# A nanobody against a Brevundimonas GIY-YIG nuclease family protein

The surface this nanobody covered was a patch of helix, strand and loop on a GIY-YIG nuclease family protein from an unclassified Brevundimonas, with nonpolar side chains lying among charged ones. All structures and outcomes here came from computational prediction, and none was tested experimentally.

Target sequence, possibly a single domain: MKTNEMRLHGDKALTEWEPLWVRVPDGLKEYQPDLRYKVGLYRVLLNGIVMAIGTGTDKGGGMAKRLSDFIRASWSGRNHYVGRQIYENRDRLVVEVLIVGSDSDARKVARGLKRPMVHHHRPEWTVPSLRPQKAKARQKRPARPYDGVFPTIAHAPVHTAA

Starting nanobody: QVQLVESGGGLVQAGGSLRLSCAASERTLSTSTMGWFRQAPGKEREFVAAIRGSGGSTDYADSVKGRFTISRDNNKNTISLQMNSLKPEDTAVYYCAAGGILAIFPDEREYDHWGQGTQVTVSS

Backbone model:
Amino acid sequence: MKTNEMRLHGDKALTEWEPLWVRVPDGLKEYQPDLRYKVGLYRVLLNGIVMAIGTGTDKGGGMAKRLSDFIRASWSGRNHYVGRQIYENRDRLVVEVLIVGSDSDARKVARGLKRPMVHHHRPEWTVPSLRPQKAKARQKRPARPYDGVFPTIAHAPVHTAA
Amino acid sequence: QVQLVESGGGLVQAGGSLRLSCAASERTLSTSTMGWFRQAPGKEREFVAAIRGSGGSTDYADSVKGRFTISRDNNKNTISLQMNSLKPEDTAVYYCAAGGILAIFPDEREYDHWGQGTQVTVSS
């Protein structure tokens, strides 16, 4: 009987992909030109705990564009619950990437890897059922990036002290 | 200027083992991704194995998985390739290469520095 762990994503099973995560030094402090056109997954860790996993598959800028979106003072990054959590905690997060490649086949593999990785790690910010109840209940359009609507002070994300 | 020098090549019978080494001339490639590529006569150069500087994660071409092991010694500024259960198909010139921290392992274009190569010949 086969399990999801034995399923291949590209040329590797999930257990073979997992050790290939690599830390991006200062990954949320400045633009990362070495990640331009590279595609794969990103993850962010707070105190060693994986908090979010997503794709970096943009055709124009790849992973570099995705990570830079989290640190810009743009409305699109802060209208999304995960984006707001990453932005507000960016000084305390470690960023890692799983680099799959740089072409359309790599984008396809990366998109297929996200769900198994989310199931494996259960990151609090990415799994909607693990979010604070107020943040989940208040989301009008989870993907609408910059319509100008921000959560009110009553819906603010949990703040953490240094 | 980074110089990479391979050693440990030679002639070996099928089923035998060899250990290749690659020494870097400059003090620190400790954060660089380093790897081994090979080229048989009349064929394209192909990826063999690579290792990250940070975290030490590795990857291998399917044709060598389970037989070859890449390792890194940052104190000696070297990487090595332990090659076991060698086959005639492993005959090639083996090149050491170094690239950036985030290099895509099998992509030759990610590697800025290359050694001159060392011959490995596996007789049947």

Numbering runs sequentially along each chain and follows no antibody scheme. The nanobody began by engaging the target through two of its binding loops, CDR2 and CDR3. Each round was built on and compared with the baseline, the best design up to that point.

## Round 1: Ser57 to Gly and Phe105 to Met

Replacing Ser57 with Gly in CDR2 and Phe105 with Met in CDR3 was predicted to strengthen binding greatly. Ser57 had rested against target Leu20, which Phe105 only grazed. Afterwards Gly57 just brushed target Pro19 and Leu20, while Met105 packed against Leu20. Removing one side chain may have made room for flexible, nonpolar methionine, although their separate contributions were unknown. Both were carried forward.

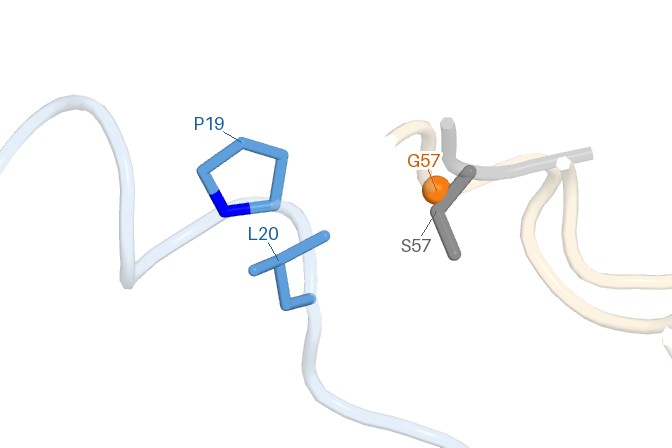
Ser57 to Gly beside target Pro19 and Leu20, with the old side chain in gray, the new in orange and target residues in blue. The close-ups each come from a single predicted structure, whose polar contacts are dashed; the text follows the consensus of the predictions, so the two can differ.

## Round 2: Leu102 to Pro

The calculation strongly disfavored changing CDR3 Leu102 to Pro. Leucine had contacted target Val22, Leu35 and Ile99, and its backbone had hydrogen-bonded to target Lys38. The variant could not be placed reliably on the target. Proline has little reach and restricts the backbone, so it probably fitted this nonpolar patch poorly.

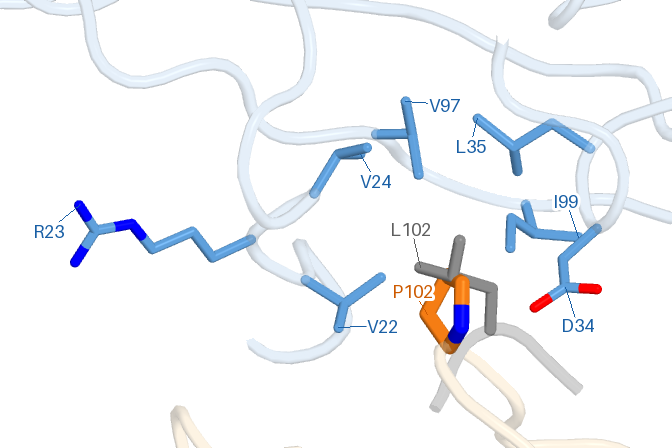
Leu102 to Pro, overlaid on the baseline pose, near target Val22, Leu35 and Ile99.

## Round 3: Leu102 to Tyr

Tyrosine in place of Leu102 was predicted to strengthen binding. It kept target Val22 and Leu35 and reached Val24, Asp34 and Val97, although the Ile99 contact and the backbone hydrogen bond dropped out. The broad aromatic ring plausibly covered more of the patch, with a hydroxyl suited to its polar edge. Tyr102 joined the baseline.

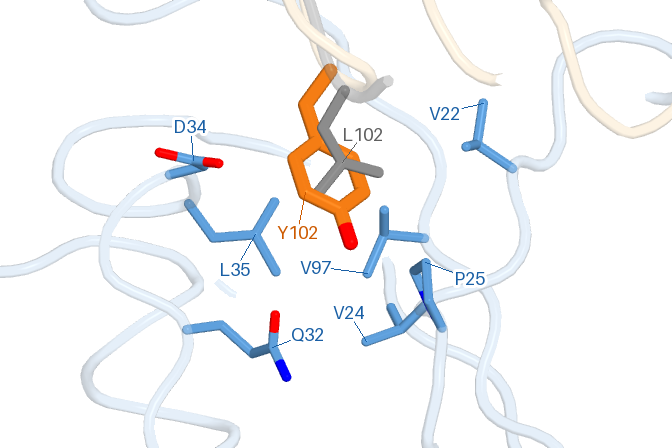
Leu102 to Tyr among target Val22, Val24, Asp34, Leu35 and Val97.

## Round 4: Ser54 to Ala and Glu110 to Pro

Together, Ser54 to Ala in CDR2 and Glu110 to Pro in CDR3 were predicted to weaken binding sharply. Ser54 had lightly touched target Arg23, and Glu110 had formed a salt bridge, a pairing of opposite charges, with target Lys38. No dependable pose emerged. Losing the charge was a reasonable suspect, but so were a constrained loop and the missing serine hydroxyl.

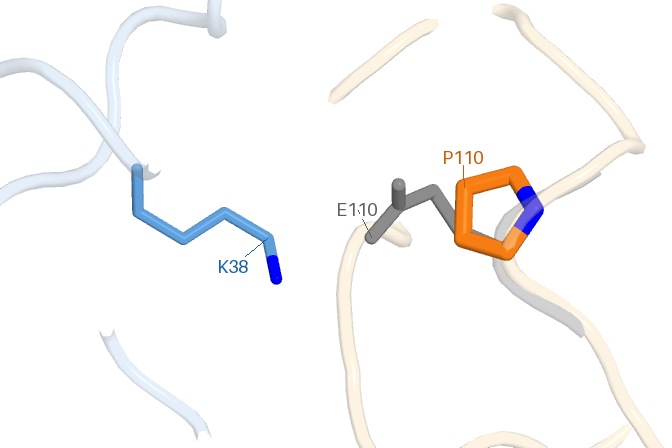
Glu110 to Pro, overlaid on the baseline pose, beside target Lys38.

## Round 5: Glu110 to Ile

Changing Glu110 alone to Ile was heavily disfavored by the calculation. Isoleucine could not form the salt bridge with target Lys38, and the binder's placement again became uncertain. With Ser54 intact and no proline introduced, this result pointed more directly to a need for negative charge opposite the lysine.

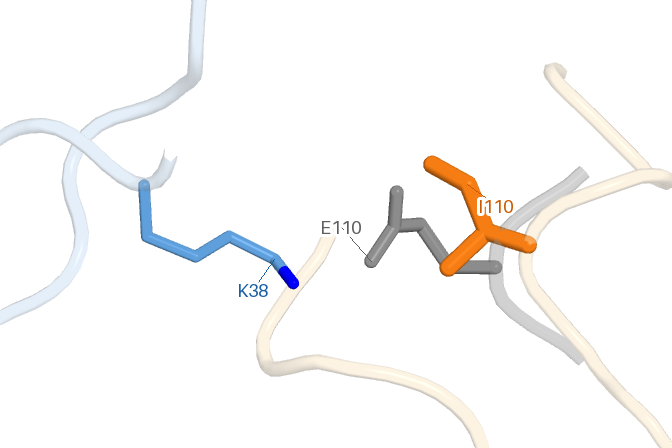
Glu110 to Ile, overlaid on the baseline pose, beside target Lys38.

## Round 6: Gly57 to Trp

Predicted binding fell steeply when Gly57 became Trp. The ring packed against target Pro19 and Leu20, which glycine had only skimmed, and binder Ile104 gained a contact with target Ile99. However, binder Met105 left Leu20, and salt bridges broke between binder Asp59 and target Lys12 and between framework Lys65 and target Glu16. The added bulk seemed to displace more useful interactions than it supplied.

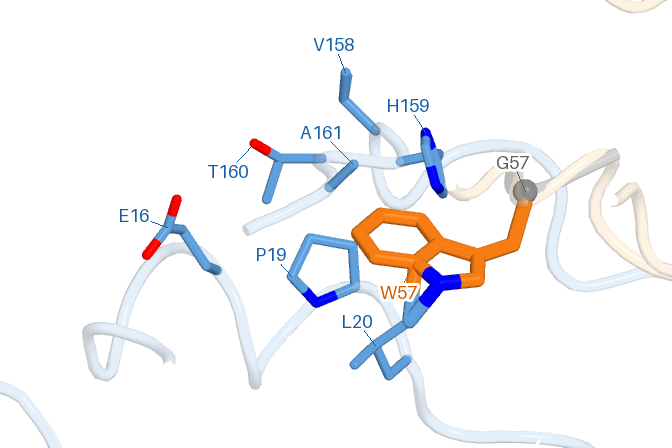
Gly57 to Trp near target Glu16, Pro19 and Leu20, with the old binder overlaid on the new pose.

## Round 7: Gly57 to Ser and Tyr102 to Asn

Returning Gly57 to Ser while changing Tyr102 to Asn was strongly disfavored by the calculation. The model found no convincing arrangement for the complex. Small, polar asparagine was probably a poor replacement for the ring lying across target Val22, Val24, Leu35 and Val97, though serine near target Leu20 could also have contributed.

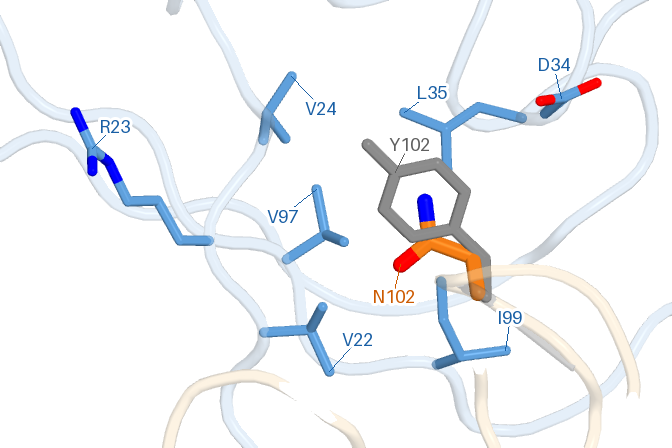
Tyr102 to Asn, overlaid on the baseline pose, near target Val22, Val24, Leu35 and Val97.

## Round 8: Ile104 to Trp

Enlarging CDR3 Ile104 to Trp was predicted to weaken binding substantially. Isoleucine had sat against target Lys38 and Gly101. Tryptophan kept Gly101 and reached target Trp17, Ile99 and Val100, but left Lys38. Wider contact did not help, perhaps because a compact side chain fitted better beside the lysine's hydrocarbon stem.

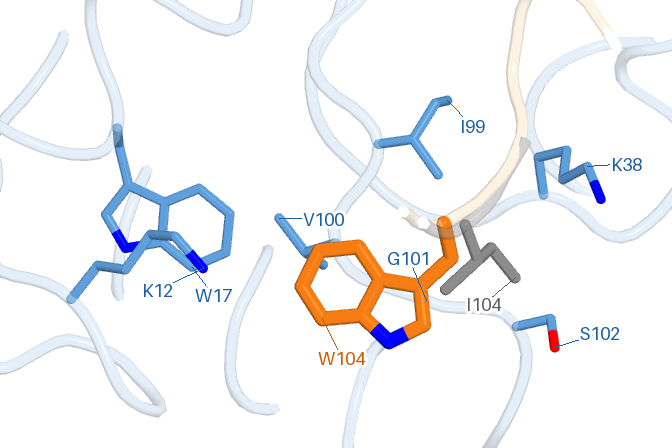
Ile104 to Trp among target Trp17, Lys38, Ile99, Val100 and Gly101.

## Round 9: Glu110 to Asp

Shortening Glu110 to Asp left predicted binding about the same. The salt bridge with target Lys38 survived, while binder Arg52 lost its contact with target Val22. Set beside the proline and isoleucine variants, this suggested that charge mattered more than exact length. The baseline kept Glu110.

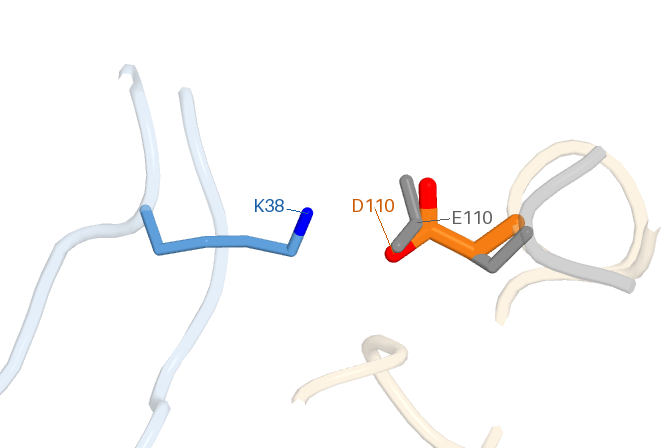
Glu110 to Asp beside target Lys38.

## Round 10: Asp59 to Tyr and Met105 to Trp

The pairing of Asp59 to Tyr in CDR2 with Met105 to Trp was predicted to weaken binding considerably. Tyr59 traded the salt bridge with target Lys12 for packing against that residue and a hydrogen bond to target Asp11. Trp105 still contacted target Leu20. The rings may have been too bulky, but the contacts did not reveal which substitution was responsible.

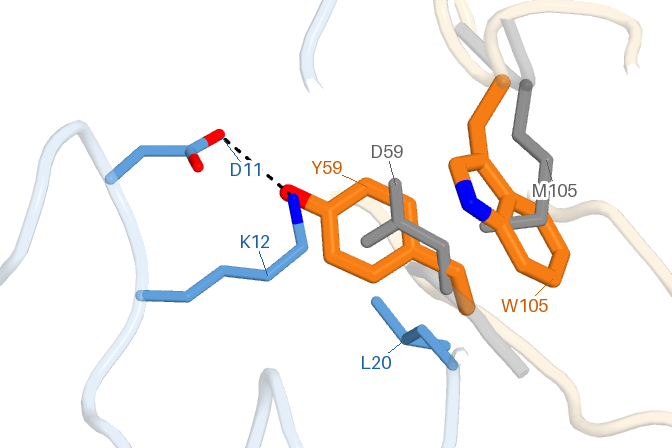
Asp59 to Tyr and Met105 to Trp near target Asp11, Lys12 and Leu20.

## Round 11: Asp112 to Lys

The calculation favored swapping CDR3 Asp112 for Lys. Neither residue made a lasting contact with the target, and binder Arg52 came away from target Val22, so the contacts did not explain the gain. Reversing the charge might have influenced the loop's shape. Lys112 was carried forward.

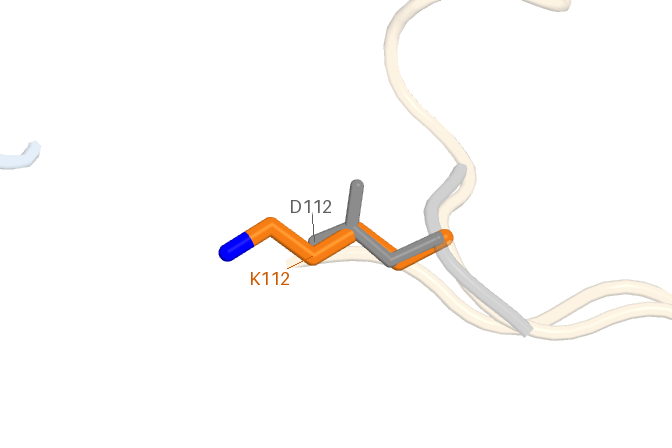
Asp112 to Lys, with no target residue near enough to be drawn.

## Round 12: Gly57 to Ala and Ile104 to Asp

A large loss of predicted binding followed Gly57 to Ala combined with Ile104 to Asp. Ala57 settled against target Leu20, and binder Met105 lost that contact. Asp104 gave up isoleucine's packing on target Lys38 and Gly101, merely grazing Val100 and Gly101, and formed no salt bridge with the lysine. Crowding at 57, lost nonpolar surface at 104, or both could have been responsible.

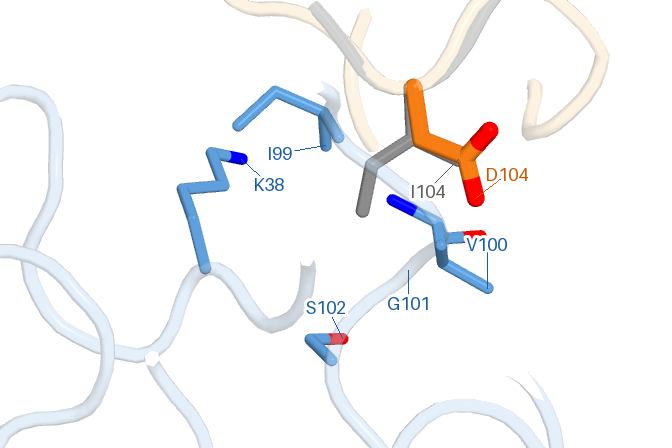
Ile104 to Asp near target Lys38, Val100 and Gly101.

## Round 13: Gly57 to Lys

On its own, Gly57 to Lys was strongly disfavored by the calculation. Lysine leaned on target Pro19, and binder Met105 once more lost target Leu20. The same loss had accompanied tryptophan and alanine, suggesting that side chains of quite different chemistry at 57 interfered with methionine's packing.

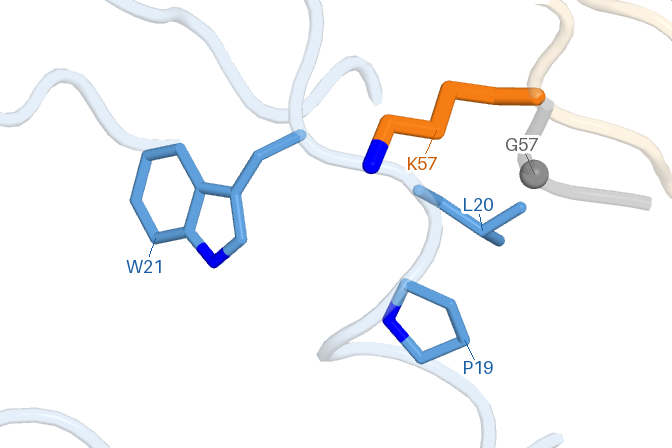
Gly57 to Lys beside target Pro19, Leu20 and Trp21.

## Round 14: Arg52 to Leu

Substituting Leu for Arg52 in CDR2 was predicted to weaken binding markedly. In this baseline, arginine only brushed target Leu20 and Ile99. Leucine packed against Leu20 and Val22, but the pose shifted. Binder Ala103 gained target Ile99, while Ile104 lost target Lys38 and Gly101, and Met105 lost Leu20. A locally attractive nonpolar contact apparently came at the expense of CDR3's fit.

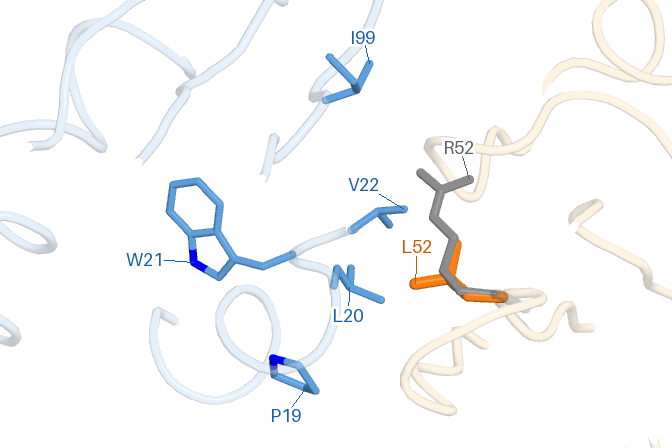
Arg52 to Leu near target Leu20, Val22 and Ile99.

## Round 15: Leu29 to Phe

The calculation was essentially indifferent to Leu29 to Phe in CDR1. Neither side chain touched the target consistently, so the ring presumably had little to offer the interface. Leu29 stayed.

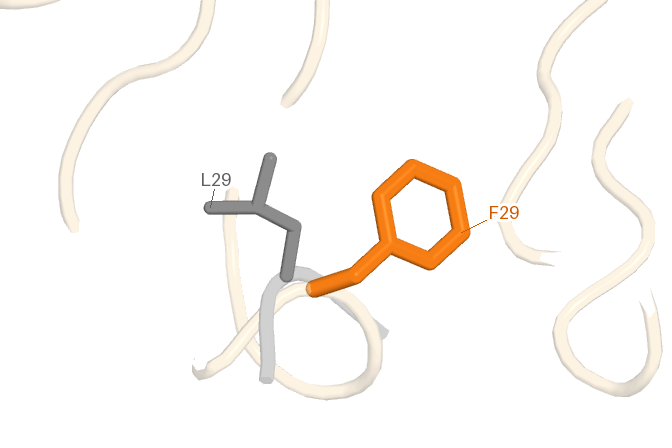
Leu29 to Phe, with no target residue within drawing distance.

## Round 16: Gly57 to Ala and Tyr102 to Ser

Combining Gly57 to Ala with Tyr102 to Ser was predicted to weaken binding greatly. Tyrosine had spanned target Val22, Val24, Asp34, Leu35, Val97 and, in this baseline, Ile99. The variant had no trustworthy pose. Serine kept a hydroxyl but lacked the ring, which fitted a need for nonpolar bulk at 102, although alanine's share could not be separated.

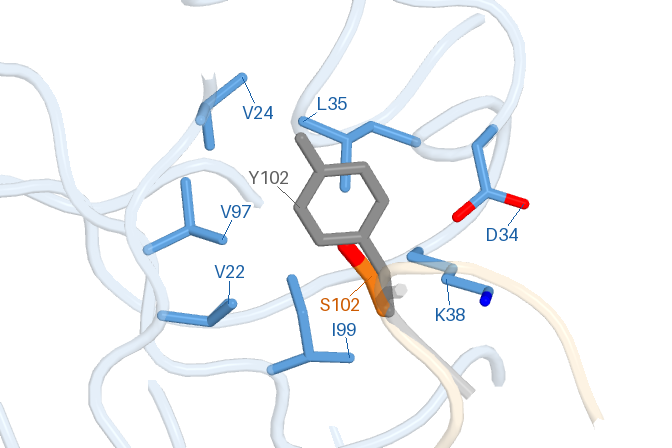
Tyr102 to Ser, overlaid on the baseline pose, near target Val22, Val24, Leu35, Val97 and Ile99.

## Round 17: Asp59 to Thr and Pro106 to Ser

Asp59 to Thr, together with Pro106 to Ser in CDR3, was favored by the calculation. Position 59 gave up its packing and salt bridge with target Lys12 and instead contacted target Leu20, so that bridge appeared dispensable. Position 106 had no persistent target contact before or after. Threonine's methyl group may have suited the leucine, or serine may have relaxed the loop. Both were kept.

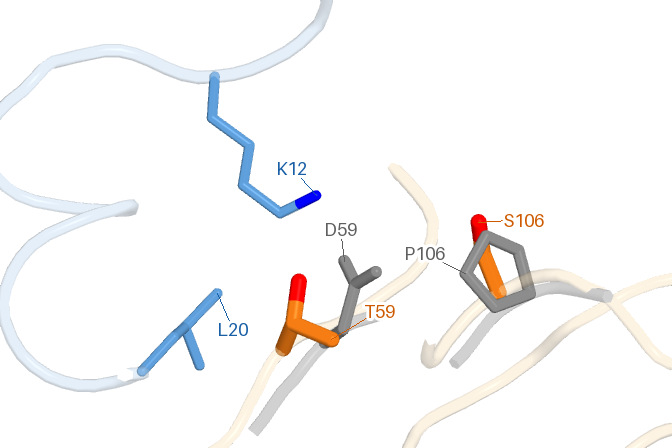
Asp59 to Thr and Pro106 to Ser, with target Lys12 and Leu20.

## The resulting design

The best design overall carried Gly57, Thr59, Tyr102, Met105, Ser106 and Lys112. Its interface was modelled with confidence, and it was predicted to bind much more strongly than the starting nanobody.

Final sequence: QVQLVESGGGLVQAGGSLRLSCAASERTLSTSTMGWFRQAPGKEREFVAAIRGSGGGTTYADSVKGRFTISRDNNKNTISLQMNSLKPEDTAVYYCAAGGIYAIMSDEREYKHWGQGTQVTVSS

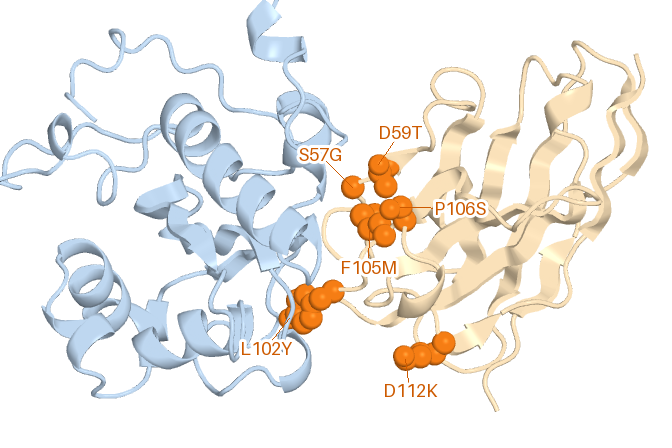
The whole final complex, with the target pale blue, the binder pale orange and side chains that differ from the start as orange spheres.

## What this target wants from a binder

The predictions favored a large aromatic side chain at binder position 102, with tyrosine covering the target patch around Val22, Val24, Leu35 and Val97. At target Lys38, they favored an acid at binder position 110, either Glu or Asp, alongside compact, nonpolar Ile104.

Around target Leu20, the preferred arrangement was Met105 and Thr59, with glycine leaving space at 57, although neither Met105 nor Thr59 was tested alone. The final model also had binder Ser54 hydrogen-bonded to the backbone of target Arg23, and binder Lys65 paired with target Glu16. Lys112 was favored without any steady contact.

The calculation disfavored proline at 102, removal of the charge at 110, tryptophan at 104, large side chains at 57 and leucine in place of Arg52. Small polar residues at 102 and aspartate at 104 also fared badly, though only in combinations. New contacts tended to be poor bargains when they displaced the CDR3 packing already in place.